# A nanobody against a Variovorax outer membrane surface antigen

The nanobody covered a largely hydrophobic surface of an outer membrane surface antigen from Variovorax, where helices and loops met a set of strands. In the starting model, CDR2 reached between helices and strands, while CDR1 and CDR3 lay along the helical side. All structures and binding outcomes here were computed, with no affinity measurement behind them.

Target sequence: MHRSEGIRWLVAAAAALVTMSADARPMDFYNGIRDQPITRFSKADVDVMTKTINKALDGEDGVTTKWESGSNASGSVTPSKDPKGRPGCKLARVENRHGSLQNAGDYIFCRNKSTAKGAPPWQVVGPWSGN

Starting nanobody: QVQLVESGGGLVQAGGSLRLSCAASGISSSALSLGWYRQAPGKERELVAGIIMVLFIIYYADSVKGRFTISRDNAKNTVYLQMNSLKPEDTAVYYCAAAENPWEDEPYWGQGTQVTVSS

Predicted starting complex, target first:
């Protein structure tokens, strides 16, 4: 947040407002996980990633679908069988990159049974850590 | 018109549990992040827990790890904070916040709900 200063009045001395120091930025949330590329994605980047995830999950297991968005965001999704064989679920390896930041994770996605308008076809239900 | 409404606060003895709810309206179902913050009397507001909804990526502050659990009801725009093993130092006003682009956007904030933990 930037503030312009255009007043020489001492009344407008504005108590040199310390409001800038009081800004609660959402990025404080991300400072605990700032090394993950997704914290740098714009809304458009997330939309591309999400579409890619759904496309990959609808496709053949083992087939990697890649994506790029803007100048700095990219990734890939590789689906496979859910290790626990849950009906309507798949495992997906999701790789993300933003500039020099990159990571990969394994996640379980299941077919979304919701009929609500706008519901995504596949819903992440959690990370997969090998068990 | 984005609105966030917290509920579930109250008075509880140390060692007890509470579940906070944050009901969101006017936000896209693809909201990138939603978080719980708290502010104790005389202290700065601090992040407690957060979730990046599209990949279920969750952050917990060290002071609450193992005691608090964030979750989401997939059928509703509602995020929960289950608070177990509560301590007097957990006493604060708890706020829900949401942002679609946390690097560029100011978050939307709820009005807050008071949690008081007595010894």
């Amino acid at each position: 947040m930037h503030r312009s200063e255009g007043i020489r009045w001492l009344v407008a001395a504005a108590a040199a407002l310390v409001t800038m120091s009081a800004d609660a930025r959402p990025m404080d949330f991300y400072n605990g996980i700032r090394d993950q590329p997704i914290t740098r994605f714009s809304k458009a980047d997330v939309d591309v990633m999400t579409k890619t995830i759904n496309k990959a999950l609808d496709g053949e297991d083992g087939v990697t679908t890649k994506w790029e968005s803007g100048s700095n965001a990219s990734g890939s999704v590789t689906p496979s069988k859910d290790p626990k064989g849950r009906p309507g679920c798949k495992l997906a390896r999701v790789e993300n990159r933003h500039g020099s930041l990159q990571n990969a994770g394994d996640y379980i996605f299941c077919r979304n049974k919701s009929t609500a308008k706008g519901a995504p076809p596949w819903q992440v239900v959690g990370p997969w850590s090998g068990n | 018109q984005v609105q966030l409404v917290e509920s579930g606060g109250g008075l509880v003895q140390a060692g007890g549990s509470l579940r906070l709810s944050c009901a969101a309206s006017g936000i896209s179902s693809s909201a990138l992040s939603l978080g719980w913050y708290r502010q104790a009397p005389g202290k700065e507001r601090e992040l407690v827990a957060g979730i990046i909804m599209v990949l279920f990526i969750i952050y917990y502050a060290d002071s609450v790890k193992g005691r608090f659990t964030i979750s989401r009801d997939n059928a509703k725009n509602t995020v929960y904070l289950q608070m177990n093993s509560l301590k007097p130092e957990d006493t604060a006003v708890y706020y829900c916040a949401a942002a679609e682009n946390p690097w560029e956007d100011e978050p939307y904030w709820g009005q807050g709900t008071q949690v008081t933990v007595s010894s």

Numbering runs sequentially along each chain, not by an antibody scheme. Every swap was made in the binder, on the best design so far, called the incumbent.

## The CDR2 tip and its neighbors

The first variant combined Ile51Val, Val54Leu and Leu55Ile. Binder Leu55 had occupied a pocket formed by target Ile38, Met49, Val94 and Tyr107; Val54 lay against target Val46 and Met49, and Ile51 grazed target Phe29. The change seemed to hurt predicted binding. Ile55 retained only target Ile38, Leu54 only Met49, and Val51 had no steady partner. Isoleucine, branched near the backbone, probably filled the pocket less well.

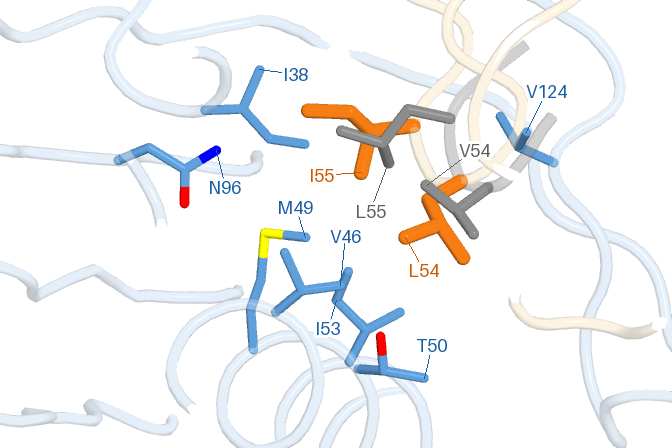
Leu55Ile and Val54Leu near target Ile38, Val46 and Met49, with old side chains gray, new ones orange and target residues blue. Each close-up shows one of several predicted models, with close polar atoms joined by dashes; the discussion ignores those that don't recur across predictions.

Next came Ser33Asp, Gly50Ala and Asp105Phe. Binder Ser33 had rested on target Phe29, which Gly50 brushed, and Asp105 skimmed target Pro26. Computationally, this binder compared very unfavorably with the incumbent. No reliable pose emerged, though burying a carboxylate beside an aromatic ring was a plausible cost.

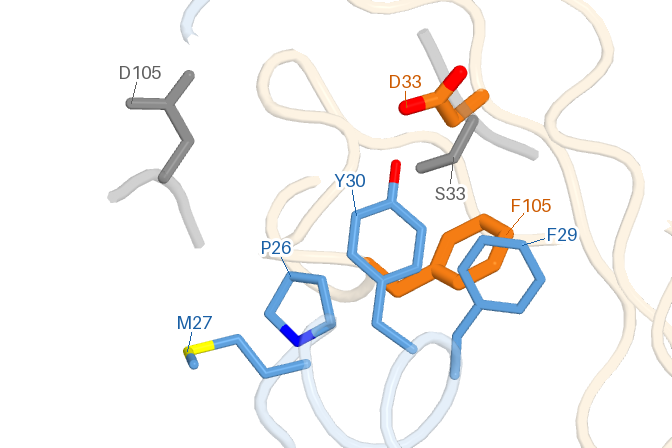
Ser33Asp and Asp105Phe, laid onto the earlier pose, near target Pro26 and Phe29.

Leu55Phe, Pro102Gly and Trp103Arg altered the pocket residue and CDR3 together. Binder Pro102 and Trp103 had both contacted target Tyr30, and the tryptophan also met Thr39 and Arg40, hydrogen bonding to the Thr39 backbone. The effect on modelled binding was severely detrimental. The complex was too uncertain to read, and no single swap could be blamed.

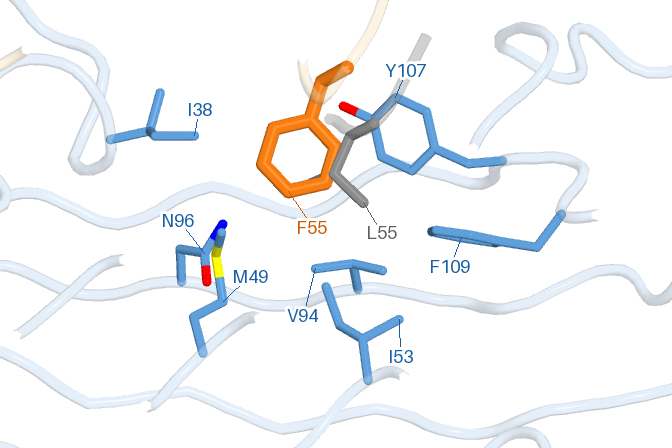
Leu55Phe among target Ile38, Met49, Val94 and Tyr107.

Ile57Thr, Asn101Ala and Trp103Lys replaced the same tryptophan, an asparagine without steady contacts, and an isoleucine that grazed target Ile33, Gln36, Ile38 and Tyr107. Predicted recognition was about equal to that of the incumbent, which was retained. In a shifted pose, Lys103 lay along target Arg40, Phe41 and Ser42, Ala101 met target Ser42 and Lys43, and binder Pro102 gained packing. These contacts may have offset those the tryptophan lost.

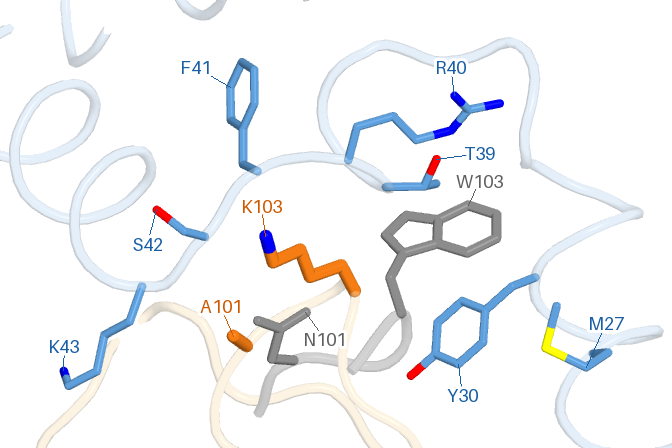
Trp103Lys and Asn101Ala along the target stretch from Thr39 to Lys43.

## The interface rim and the target's Phe29 helix

Ser30Gly, Met53Asp and Ala99Gln changed peripheral positions: binder Met53 had brushed target Val124, and the others had no steady partner. The swaps compromised predicted affinity. Asp53 remained lightly against Val124 and Gln99 grazed target Pro26 and Phe29, while binder Ile52 lost target Ile38. Polar groups may have been unwelcome beside these nonpolar surfaces.

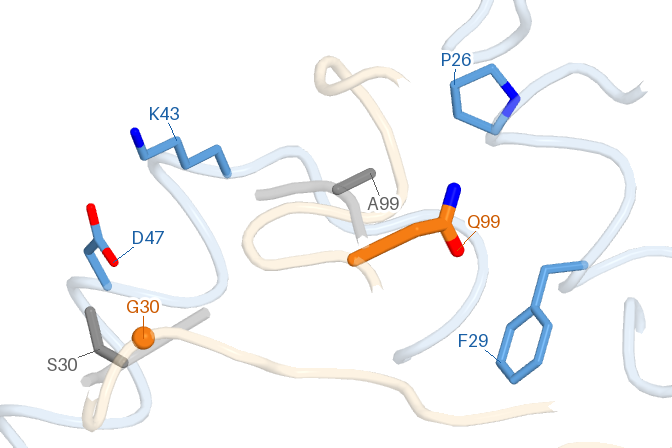
Ala99Gln and Ser30Gly with target Pro26, Phe29, Lys43 and Asp47.

Ser33Met, Leu55Trp, Ile57Met and Trp103Phe replaced, respectively, a contact with target Phe29, the pocket residue, a light contact at the pocket rim and the hydrogen bond donor to target Thr39. The change seemed to hurt badly in the prediction. The binder could not be placed with confidence. Tryptophan may have been too large for the pocket, although it was not tested alone.

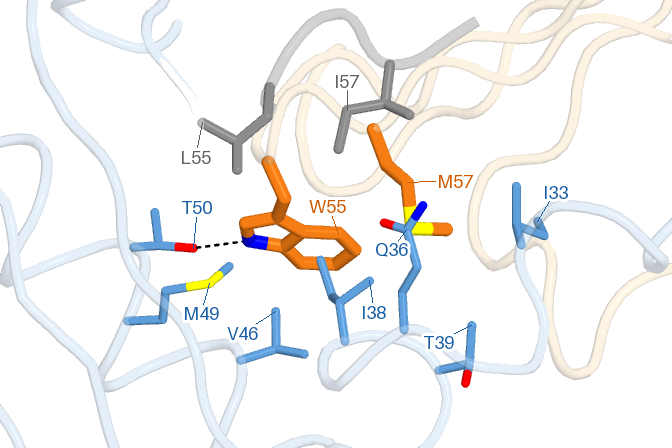
Leu55Trp and Ile57Met near target Ile33, Ile38 and Met49.

Ser33Tyr, Ile57Arg and Glu106Asp revisited the serine on target Phe29 and the rim isoleucine, along with a glutamate that skimmed target Pro26. Computationally, the variant bound far less favorably than the incumbent. Without a dependable pose, crowding by the tyrosine and a charge at the hydrophobic rim remained conjectures.

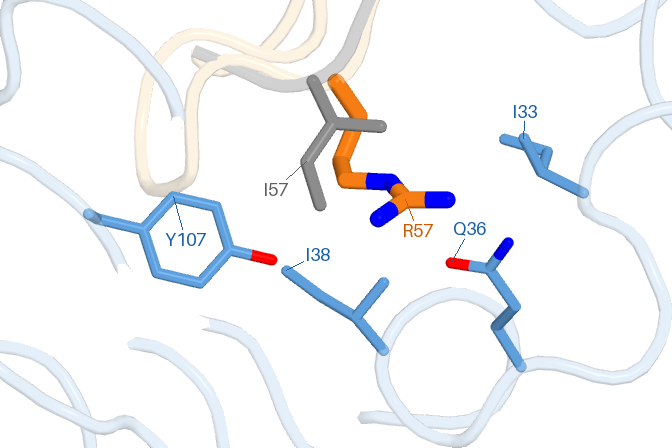
Ile57Arg beside target Ile33, Gln36, Ile38 and Tyr107.

## CDR1 at the target's Val46 helix

Leu32Phe, Gly50Asn and Pro102Leu followed. Binder Leu32 had leaned on target Val46, Pro102 on target Tyr30, and Gly50 only lightly on target Phe29. The computed effect on binding was detrimental. The pose moved, leaving Phe32 without a steady partner. Leu102 added target Thr39, but binder Trp103 lost Tyr30 and Thr39, hydrogen bond included, suggesting that the leucine had displaced its neighbor.

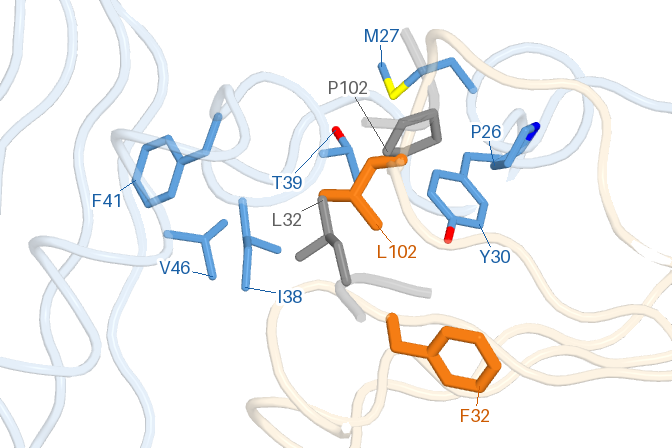
Pro102Leu and Leu32Phe with target Tyr30, Thr39 and Val46.

Ser30Gly, Leu32Tyr and Leu55Phe changed an unengaged serine, the leucine on target Val46 and the leucine in the pocket. Predicted recognition was poorer than in the incumbent, and no trustworthy arrangement was found. Both variants with a ring at binder position 32 had now lost ground, which hinted at limited room there.

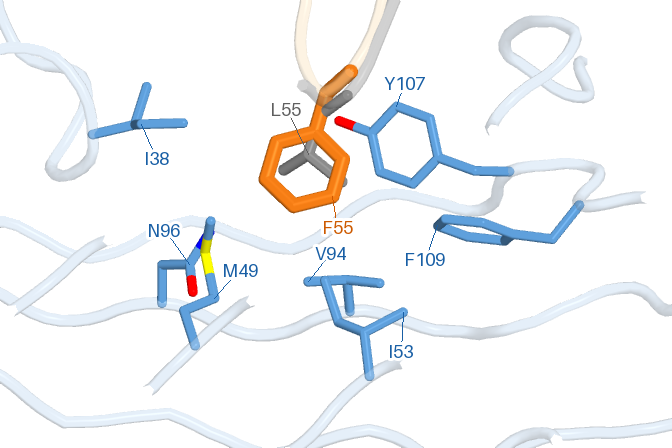
Leu55Phe with target Ile38, Met49, Tyr107 and Phe109.

## The pocket, the adjoining strand and CDR3

Leu55Phe was then combined with Phe56Asn and Glu104Leu. Next to the pocket leucine, binder Phe56 had covered target Val124, Gly126 and Pro127, while Glu104 made no lasting contact. The swaps boosted predicted affinity, and this variant became the incumbent.

Phe55 kept the leucine's pocket partners, Asn56 stayed on target Val124 and hydrogen bonded to the Val125 backbone, and Leu104 met target Arg40. As the pose shifted, binder Asn101 formed hydrogen bonds to the backbone of target Ile38, Thr39 and Phe41. Since Phe55 had also appeared in losing variants, the gain probably depended on its companions and the new polar contacts.

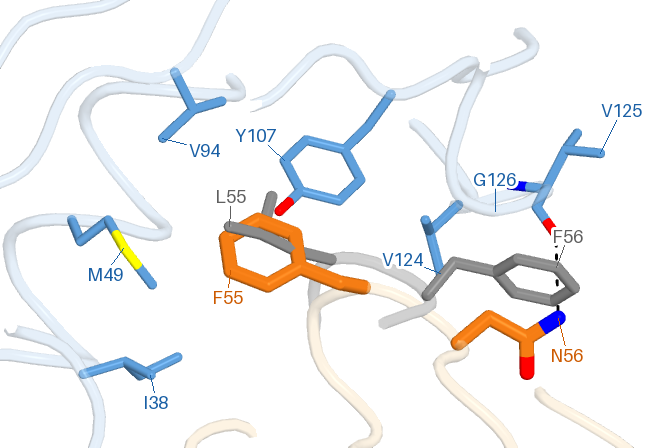
Leu55Phe and Phe56Asn with target Met49, Tyr107, Val124 and Val125.

On that background came Ile51Met, Phe55Trp and Leu104Asp. Binder Ile51 had grazed target Phe29, Phe55 filled the pocket, and Leu104 lay against target Arg40. The change seemed to do heavy damage to modelled binding. No credible pose resulted, as with the earlier Trp55 variant, strengthening the suspicion that an indole overfilled the pocket.

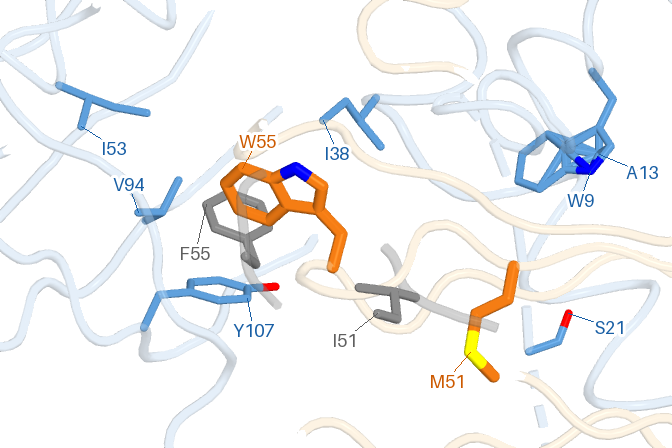
Phe55Trp and Ile51Met with target residues including Ile38, Val94 and Tyr107.

Asn56Gly, Trp103Lys and Glu106Asp replaced the amide bonded to target Val125, the ring now on target Tyr30, Ile33 and Thr39, and a faint contact with target Ile7. Computationally, this binder compared unfavorably with the incumbent. Lys103 still reached Tyr30 and Thr39 in a shifted pose, but Gly56 only skimmed the strand, and binder Asn101 lost its bonds to target Ile38 and Thr39. Because Lys103 had been tolerated earlier, the missing hydrogen bonds seemed the likelier cause.

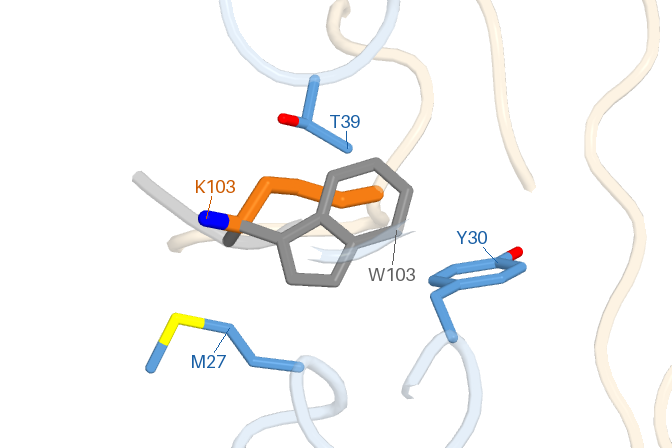
Trp103Lys near target Met27, Tyr30 and Thr39, with the old binder laid onto the new pose.

## The binder's loops along the helical face

Leu32Ile, Ser33Asn and Glu106Thr were tried together. In the incumbent, Leu32 contacted target Ile38 and Val46, while Ser33 and Glu106 brushed target Tyr30 and Ile7, respectively. The predicted effect was strongly detrimental. The binder's placement was unresolved, so contacts could not explain why such modest swaps cost so much.

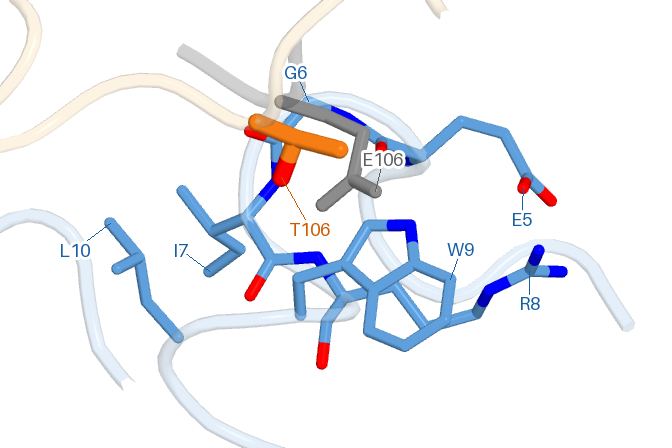
Glu106Thr, laid onto the earlier pose, beside the target stretch from Glu5 to Leu10.

Another variant carried Ser28Gly, Ser30Asn, Ile52Pro and Val54Leu. The old residues had met target Lys43 (faintly), Val46, Phe29 and Met49, in that order. Modelled recognition was far poorer than in the incumbent, with no convincing pose. Proline, which restricts the backbone and lacks an amide hydrogen, may have distorted the start of CDR2.

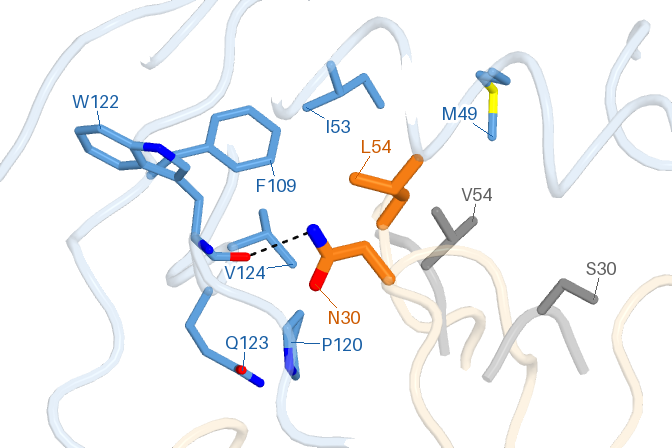
Val54Leu and Ser30Asn with target Met49, Ile53, Trp122 and Val124.

Ser33Val, Leu34Met, Asn101Pro and Pro102Gly spanned CDR1 and CDR3. Binder Ser33 had brushed target Tyr30, Pro102 rested on that ring, Leu34 had no steady partner, and Asn101 bonded to the backbone of target Ile38, Thr39 and Phe41. The swaps raised predicted affinity, and all were carried forward.

In the shifted pose, Val33 sat against target Phe29 and Tyr30, Pro101 against target Lys43 and Val46, and Gly102 made a main-chain hydrogen bond with target Phe41. Met34 stayed unengaged. A small hydrophobe plausibly suited the aromatic pair, and the proline-glycine segment may have turned CDR3 so that its backbone compensated for the lost asparagine.

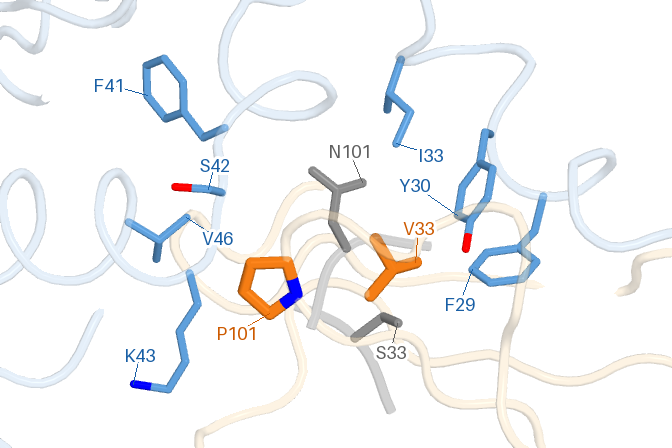
Asn101Pro and Ser33Val with target Phe29, Tyr30, Lys43 and Val46.

## The CDR2 flank, the pocket and the CDR3 turn

Ala31Ile, Ile57Thr and Ile58Pro came next. Of the old residues, only binder Ile57 had a steady contact, with target Tyr107. The change seemed to help predicted binding, and the variant became the incumbent. Ile31 made no steady contact, Thr57 grazed target Tyr107 and Pro127, and Pro58 also grazed Pro127. The benefit was probably indirect: the pose shifted, binder Tyr37 hydrogen bonded to the backbone of target Asp28, and binder Ala97 and Ala99 closed on target Phe29.

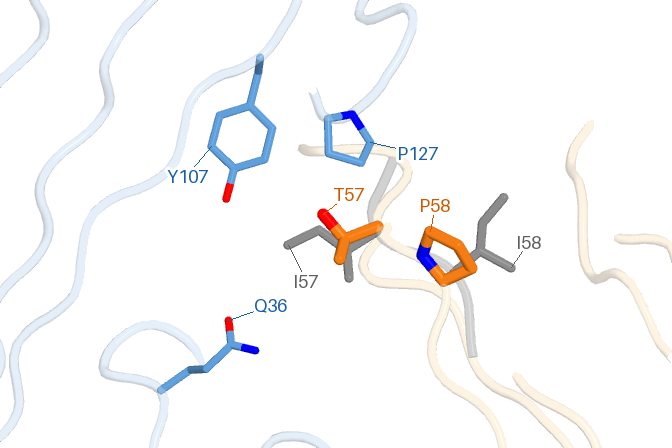
Ile57Thr and Ile58Pro beside target Gln36, Tyr107 and Pro127.

Phe55Leu, Pro101Ala, Gly102Val and Trp103Lys replaced the pocket ring, the proline on target Lys43 and Val46, the glycine bonded to target Phe41, and a tryptophan by now unengaged. Computationally, the variant bound less favorably than the incumbent. Leu55 held target Ile38 and Tyr107 but missed Met49 and Val94. Ala101 made only glancing contacts, and Val102 met target Ser42 without the backbone bond. An underfilled pocket and an altered turn may both have contributed.

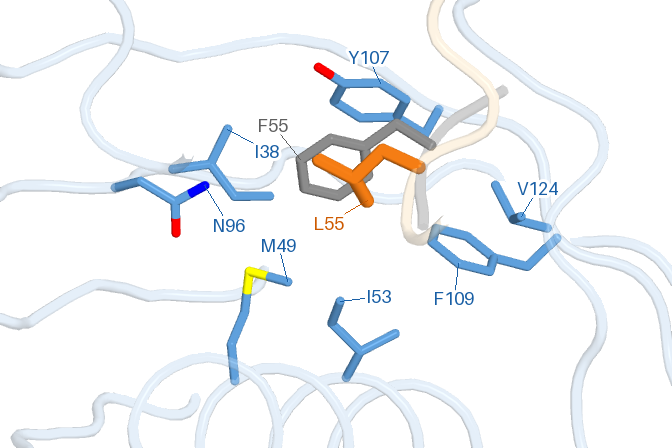
Phe55Leu among target Ile38, Met49, Tyr107 and Phe109.

## The whole interface

The best design was the variant that added Ala31Ile, Ile57Thr and Ile58Pro. It also carried Ser33Val, Leu34Met, Leu55Phe, Phe56Asn, Asn101Pro, Pro102Gly and Glu104Leu. Its interface was confidently modelled, and its predicted binding was far better than the starting nanobody's.

Final nanobody: QVQLVESGGGLVQAGGSLRLSCAASGISSSILVMGWYRQAPGKERELVAGIIMVFNTPYYADSVKGRFTISRDNAKNTVYLQMNSLKPEDTAVYYCAAAEPGWLDEPYWGQGTQVTVSS

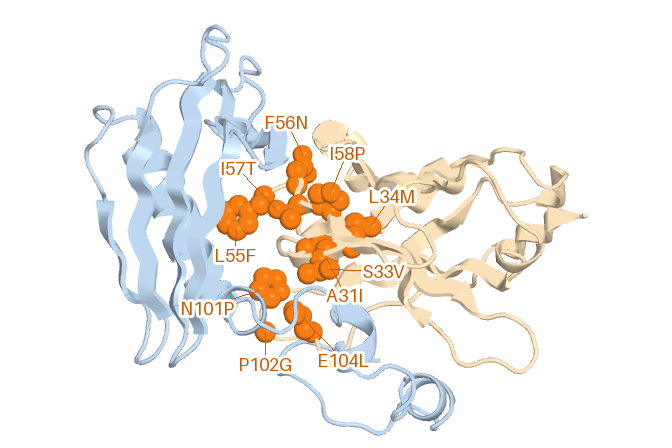
The final complex, with the target pale blue, the binder pale orange and side chains that differ from the start as orange spheres.

The predictions favored phenylalanine at binder position 55, filling the pocket of target Ile38, Met49, Val94 and Tyr107. Leucine was serviceable there, whereas isoleucine and tryptophan appeared only in losing variants. On either side, the favored binder had Val54 against target Met49, and Asn56, whose amide could bond to the target's strand backbone at Val125.

On the helical side, the predictions favored compact nonpolar residues around target Phe29, supplied by binder Val33, Ala97, Ala99 and Pro107, with framework Tyr37 bonding to the nearby target backbone. Binder Leu32 covered target Ile38. In CDR3, Pro101 and Gly102 presented the main chain to target Phe41, and Leu104 took over target Tyr30 and Thr39 from binder Trp103.

The models disfavored variants with aromatic rings at binder position 32, bulky or strongly polar replacements at 33, proline at 52, leucine at 54, or new charges at 53 and 57. Because every swap traveled with others, these preferences remained inferences. Overall, the predictions favored snug hydrophobic packing bordered by hydrogen bonds to the target's backbone.